User: What chemical problem does this site pose? The target is a Stage 0 sporulation protein A homolog from Carboxydothermus, possibly a single domain of it, and the binder is a 73-residue minibinder.

Target: MQVLVADDQPGIRMLLKIILEQMGFGVHEAKNGQEAVEKALNIRPGLIIMDMRMPYKSGDEAIAEIHSFLPQTDFIVMTAYTAPEVLERIDRKKVFEVVAKPFDVEEFKMILNKYLKEKFPWKYSFV

Starting binder: SLSEAERILPRAQLRDSKRELRINQEKLAAVQAKFAASKDGKRRKELRHEIRMTKFQIRTYKIIIRFLERLLA

Here is the predicted structure of the unmutated complex.
Amino acid sequence: MQVLVADDQPGIRMLLKIILEQMGFGVHEAKNGQEAVEKALNIRPGLIIMDMRMPYKSGDEAIAEIHSFLPQTDFIVMTAYTAPEVLERIDRKKVFEVVAKPFDVEEFKMILNKYLKEKFPWKYSFV
Amino acid sequence: SLSEAERILPRAQLRDSKRELRINQEKLAAVQAKFAASKDGKRRKELRHEIRMTKFQIRTYKIIIRFLERLLA
Repeated sequence: MQVLVADDQPGIRMLLKIILEQMGFGVHEAKNGQEAVEKALNIRPGLIIMDMRMPYKSGDEAIAEIHSFLPQTDFIVMTAYTAPEVLERIDRKKVFEVVAKPFDVEEFKMILNKYLKEKFPWKYSFV
Repeated sequence: SLSEAERILPRAQLRDSKRELRINQEKLAAVQAKFAASKDGKRRKELRHEIRMTKFQIRTYKIIIRFLERLLA
């Protein structure tokens, strides 16, 4: 499965790439919301892990734009917990899960396993 | 194991990650000092959040460094 990781923090992108590649995902990166939209057009990923606060185009703006041409793409949103208005605006039809920063690596892996089991119940069963 | 060509990027990433760890450790000390000196409740709340996020960056780079060191071993 191809995944796009969109976060302006290079350390976070690298951490997520390490986790995702260890779980067998093909990983692409975006440094901001505009790059996320552009790469989603080309890659057409099944899953986007989207930071909500990025330069040039926010995560919620990028999600809305990407959804308009990739309605089947799922999102996992990452956000600092101090933005309740952002949480209320998140459309759970488009967003599988919201992950607070800071996050624990094991918690993130559990969210990914839950996603895989729900998306591909016949194929992905992690112990 | 990795070839020498395959080691070029991970070695650069390790060097960069160690630098970022040091930068964030210095930032943490500075932000903690500002928090200790601050009396304004709104300012203290902002500094507590910055401390929490800086600690997250430190933990992140420590994980990355361990991964890269094992990869390059």

Advisor: The binder must cover a greasy helical surface, including the target's Met14, Leu15 and Ile18, while accommodating polar side chains and backbone groups in the neighboring loops. It approaches mainly with its second helix. All structures and outcomes here come from computation, with no experiment behind them. Each candidate is compared with the template, the best design so far.

User: Does Phe56Ile weaken or strengthen binding?

Advisor: It strengthens predicted binding. Phe56, on the second helix, lies against the target's Ile12, Lys101, Pro102 and Phe103, whereas isoleucine meets Ala80 and Pro102. The smaller side chain may let the helix settle differently: some contacts go, but the binder's His49 gains hydrogen bonds to the target's Arg53 and Tyr81. This becomes the template.

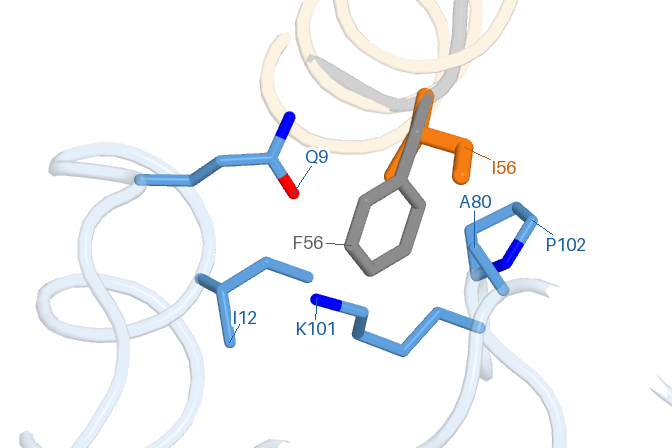
Phe56Ile near target Ala80 and Pro102, with the old binder overlaid on the new pose; old side chains are gray, new ones orange and target residues blue. Only one of the repeated predictions is pictured each time, with dashes for its possible hydrogen bonds; only those that persist from model to model count as bonds in the text.

User: Give me a call on His49Tyr: keep, cut, or indifferent?

Advisor: Cut; predicted binding worsens. Tyrosine still rests against the target's Arg53 and Tyr81 but loses histidine's hydrogen bonds to them. Its longer reach may put the polar group in the wrong place.

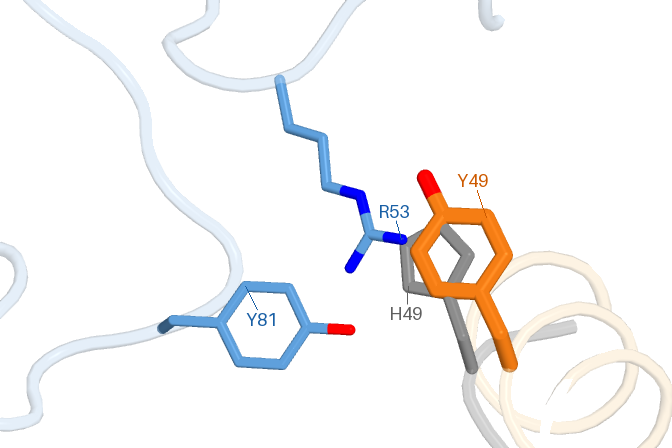
His49Tyr beside target Arg53 and Tyr81.

User: If the binder carried His49Asp/Ile64Val, would binding get stronger?

Advisor: No, it is predicted to weaken sharply. Aspartate forms a salt bridge with the target's Arg53 and hydrogen-bonds to Tyr81, but lacks the ring that lay against them. Valine, further along the helix, still reaches the target's Met14 and Leu15 with less bulk. Either mutation could be responsible.

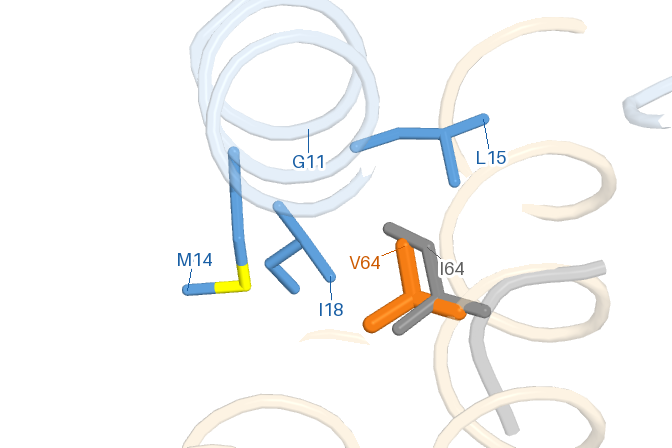
Ile64Val near target Met14 and Leu15.

User: Statement: Ile63Met would impair recognition of the target. True?

Advisor: True, and severely, in the prediction. This second-helix position keeps the target's Leu15 but trades Asp104 for Val105. That small exchange hardly explains the loss, though a compact, branched side chain may fit better than a flexible one.

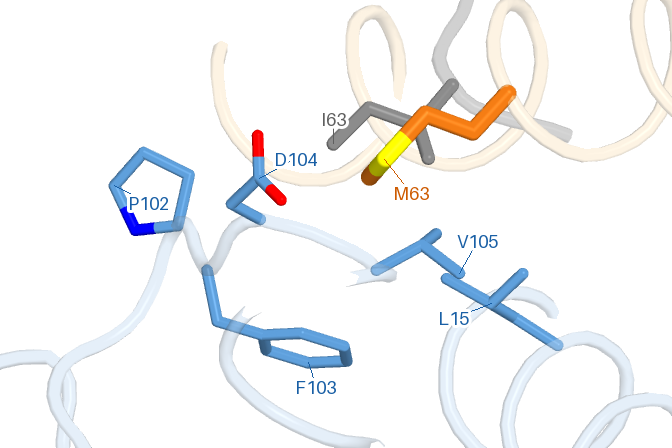
Ile63Met among target Leu15, Asp104 and Val105.

User: After Met53Asp, how well does this binder bind?

Advisor: Probably about as well as before. The binder's residue 53 stops touching the target's Ala80 and Tyr81 but retains its backbone hydrogen bond to Gln9, so methionine's nonpolar contacts seem dispensable. The template stays.

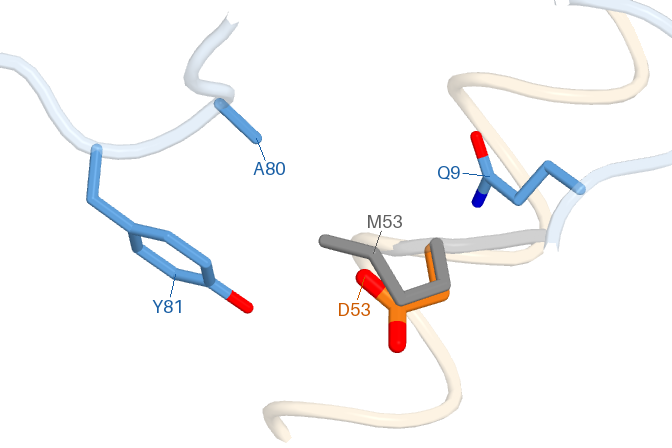
Met53Asp near target Gln9, Ala80 and Tyr81.

User: Does Met53Arg/Thr60Ile weaken or strengthen binding?

Advisor: It weakens in the model. The new arginine leaves the target's Ala80 and Tyr81 for a salt bridge with Asp8. Isoleucine keeps threonine's contacts with the target's Gly11, Ile12 and Leu15 and adds Pro102, which the binder's Ile56 loses. Crowding is possible, but the two effects cannot be separated.

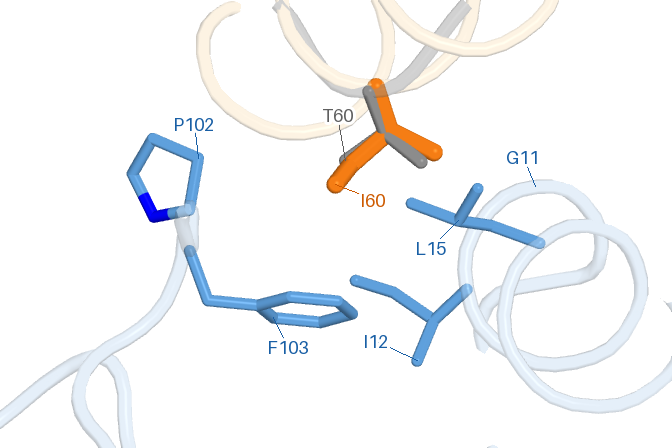
Thr60Ile among target Gly11, Ile12, Leu15 and Pro102.

User: Keep or cut His49Gln, or is it indifferent?

Advisor: Cut; computed binding falls steeply. Glutamine only grazes the target's Tyr81 and loses its Arg53, while the binder's Arg52 and Gln57 also give up contacts. Polarity alone apparently cannot replace histidine's ring.

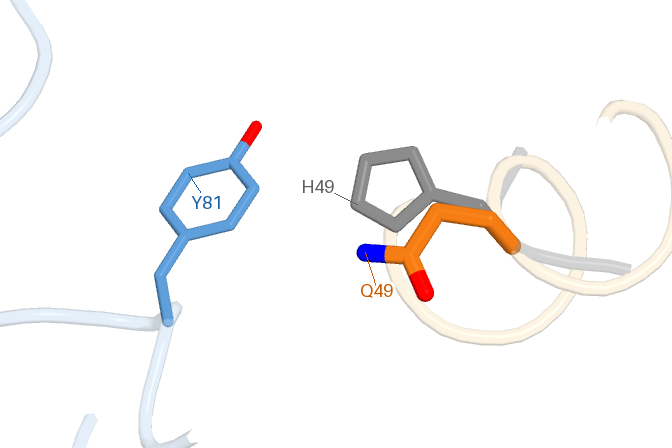
His49Gln near target Tyr81, with the old binder overlaid on the new pose.

User: Would His49Val/Ile64Met make binding stronger?

Advisor: No, it is expected to weaken greatly. Valine cannot offer histidine's side-chain hydrogen bonds, and methionine changes the shape facing the target's Met14 and Leu15. The complex has no reliable predicted arrangement, however, so the new contacts and the cause are uncertain.

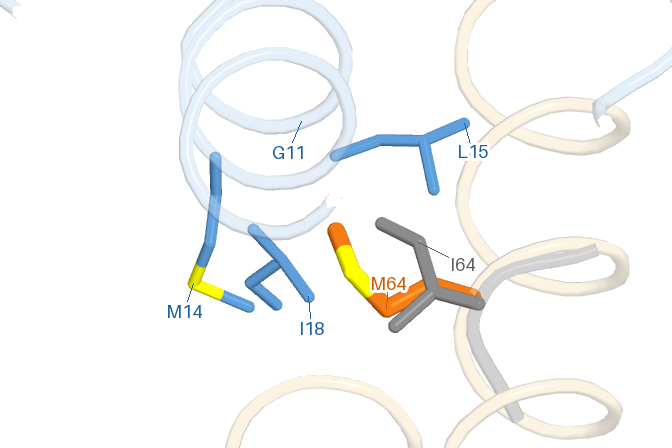
Ile64Met with target Gly11, Met14, Leu15 and Ile18.

User: Met53Trp would impair recognition. True?

Advisor: True, as modelled. Tryptophan keeps the target's Ala80 and Tyr81 and reaches its Arg53, but the backbone hydrogen bond to Gln9 disappears. The binder shifts and its His49 loses that arginine, suggesting that the large ring displaces useful neighbors.

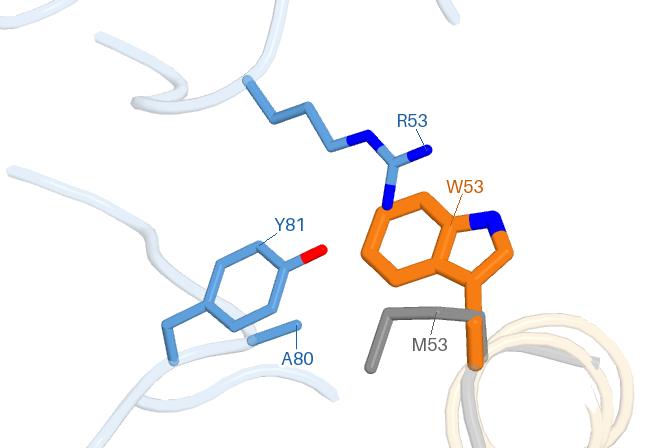
Met53Trp near target Arg53, Ala80 and Tyr81, with the old binder overlaid on the new pose.

User: How well does it bind after Ile56Phe/Ile63Met?

Advisor: Probably far less well. Phenylalanine returns to the target's Ile12 and Lys101 to Phe103, the binder's His49 loses its hydrogen bonds, and methionine again swaps the target's Asp104 for Val105. This pairs the reversal of an earlier gain with a mutation already unfavorable alone.

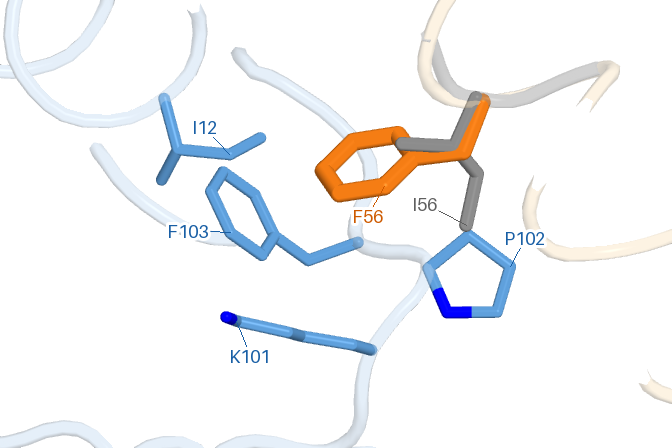
Ile56Phe near target Ile12, Lys101, Pro102 and Phe103, with the old binder overlaid on the new pose.

User: Does His49Phe weaken or strengthen binding?

Advisor: It weakens predicted binding greatly. Phenylalanine touches the target's Tyr81, but loses its Arg53 and has no polar atoms for hydrogen bonding. Histidine's advantage seems to be its combination of a small ring and well-placed nitrogens.

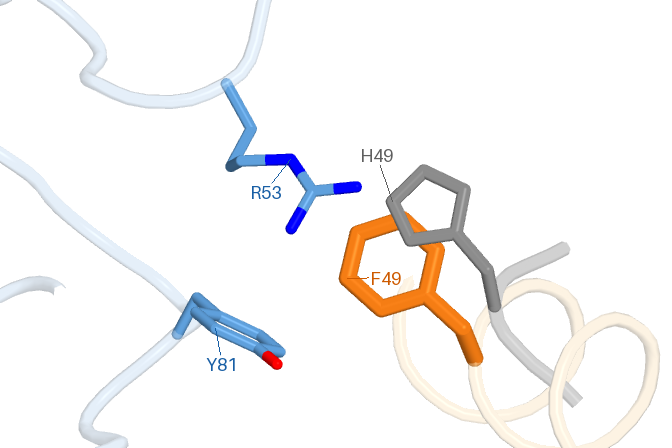
His49Phe beside target Arg53 and Tyr81.

User: What is your call on Tyr61Ser?

Advisor: Indifferent; predicted binding is flat, so the template stays. Tyr61, on the second helix, hydrogen-bonds to the backbone of the target's Gly11, while serine makes no lasting contact. The binder shifts and His49 loses its hydrogen bonds, but its Gln13, Gln57 and Ile63 find new contacts that may compensate.

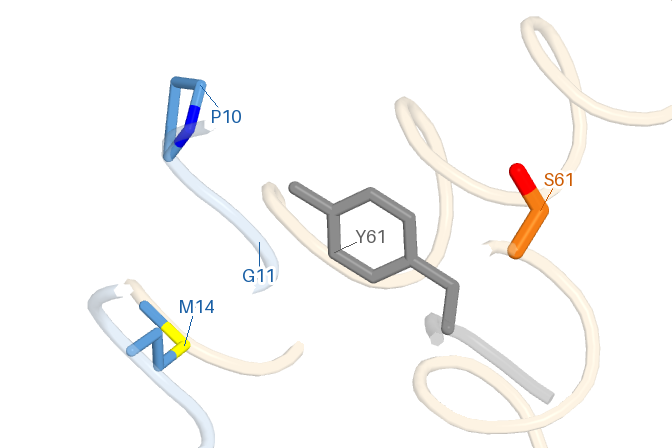
Tyr61Ser near target Pro10, Gly11 and Met14.

User: If the binder carried Gln13Phe, would binding get stronger?

Advisor: No, the prediction is much weaker. Gln13 reaches from the first helix to the target's Met14 and Ile18. An aromatic ring may be too bulky there, but the model cannot place this binder with confidence, so that is conjecture.

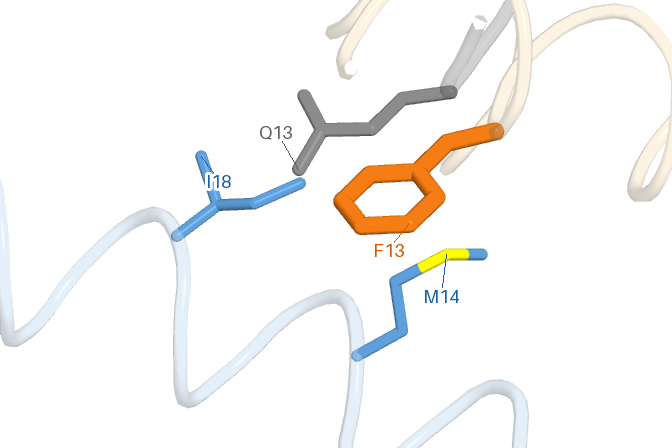
Gln13Phe near target Met14 and Ile18.

User: Statement: Gln57Glu would impair recognition. True?

Advisor: Not true; predicted recognition improves. On the second helix, glutamate preserves glutamine's contact with the target's Gln9 and hydrogen bond to the Gly11 backbone, and adds one to the Ile12 backbone. These residues begin a target helix, where exposed amide NH groups are likely to welcome a negative charge. This becomes the template.

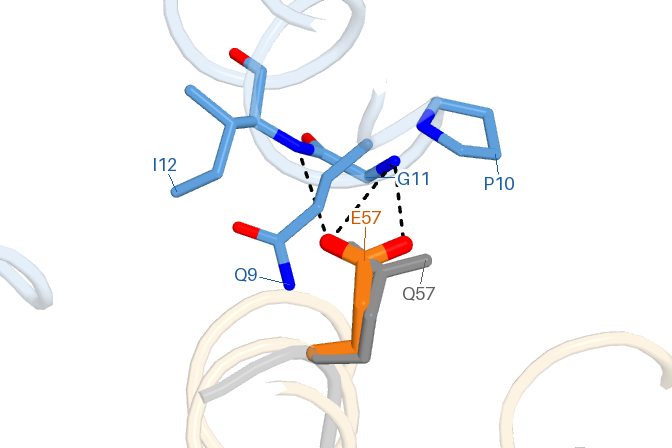
Gln57Glu beside target Gln9, Pro10, Gly11 and Ile12.

User: After Gln13Asn, how well does it bind?

Advisor: Probably about as well as before. The shorter amide still touches the target's Met14, so glutamine's extra length seems unnecessary. The template is unchanged.

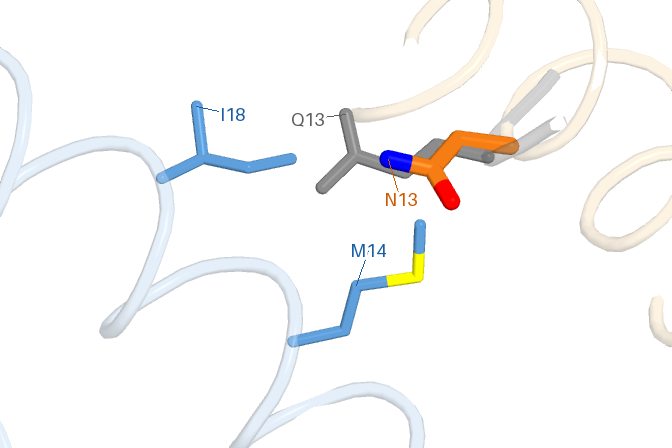
Gln13Asn near target Met14 and Ile18.

User: Does Arg59Met weaken or strengthen binding?

Advisor: Neither; computed binding is steady. Both side chains lean from the second helix onto the target's Pro102, suggesting that this contact needs no positive charge. Arginine stays in the template.

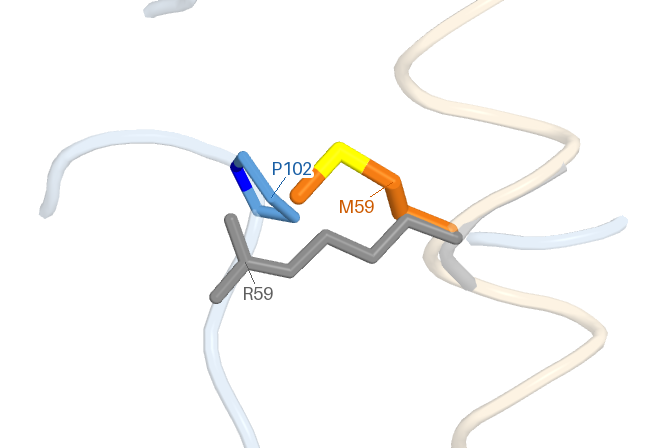
Arg59Met beside target Pro102.

User: Ser17Ala/Arg59Val: keep, cut, or indifferent?

Advisor: Keep; predicted binding improves. Residue 17, on the first helix, only brushes the target's Met14 either way, and valine retains Pro102. The binder's Met53 and Phe67 regain the target's Tyr81 and Val105, respectively. Alanine may steady its helix, or valine may fit more neatly, but neither is tested alone. Both enter the template.

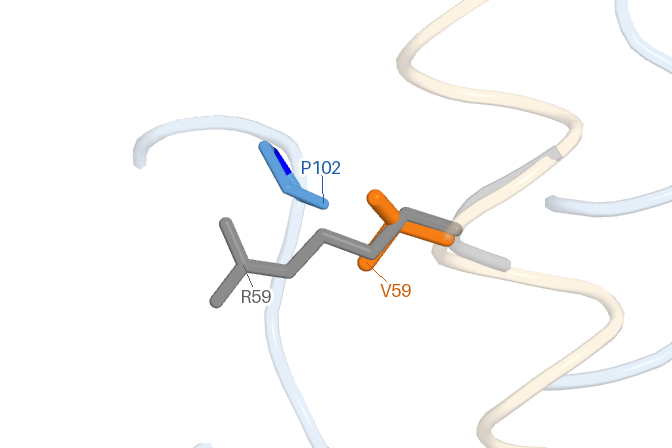
Arg59Val beside target Pro102.

User: Would Ala17Met/Phe67Leu make binding stronger?

Advisor: No, it is expected to weaken. Methionine, like alanine, scarcely reaches the target's Met14. Late in the second helix, Phe67 covers the target's Ile18, Gln22 and Val105, whereas leucine only skims Leu15 and Ile18. Lost coverage is a plausible cause, though methionine may contribute.

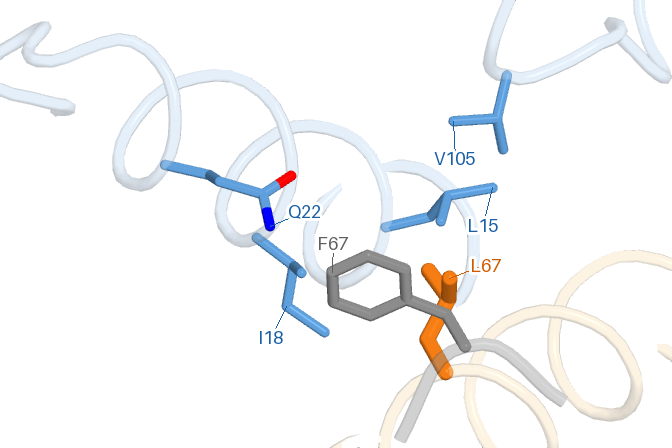
Phe67Leu among target Leu15, Ile18, Gln22 and Val105.

User: Ile63Val/Phe67Tyr would impair recognition. True?

Advisor: Not true; modelled recognition holds steady. Valine keeps the target's Leu15 and Asp104, while tyrosine keeps Ile18 and Val105 and hydrogen-bonds to Gln22. Branching and ring shape are preserved, although opposing effects could be canceling. The template stays.

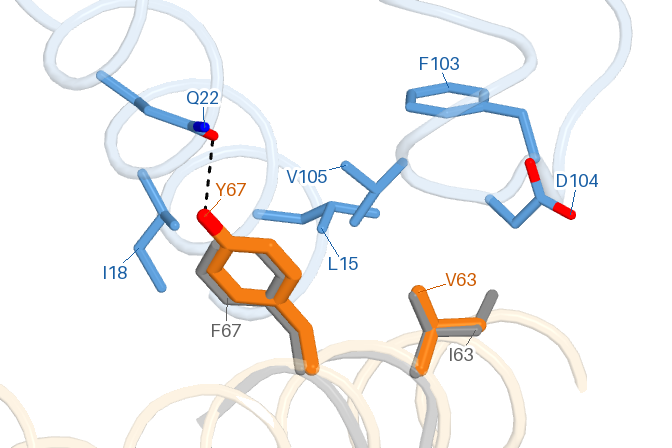
Ile63Val/Phe67Tyr near target Leu15, Ile18, Gln22, Asp104 and Val105.

User: Which design is best overall?

Advisor: The one carrying Ser17Ala/Phe56Ile/Gln57Glu/Arg59Val. It is predicted to bind far better than the start, with a confidently modelled interface.

Final binder: SLSEAERILPRAQLRDAKRELRINQEKLAAVQAKFAASKDGKRRKELRHEIRMTKIEIVTYKIIIRFLERLLA

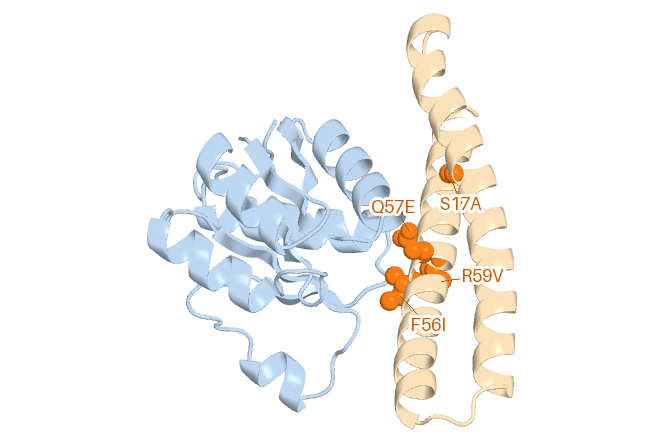
The final complex, with the target pale blue, the binder pale orange and side chains that differ from the start as orange spheres.

User: What does this target want from a binder?

Advisor: The predictions favor a helix with polar anchors and compact nonpolar side chains. The binder's His49 suits the target's Arg53 and Tyr81, Ile56 fits against Ala80 and Pro102, and Glu57 caps the backbone at Gly11 and Ile12. Binder Thr60, Ile63 and Ile64 surround the target's Leu15, with branching apparently preferred at 63 and an aromatic ring at 67 covering Ile18 and Val105. The evidence for 60, 64 and 67 comes only from paired mutations, as does that for Ala17 and Val59.

Binder positions 59 and 61 look more forgiving, and 13 and 53 each accept a smaller polar residue. The predictions argue against replacing His49, placing methionine at 63, or putting large aromatic rings at 13, 53 or 56.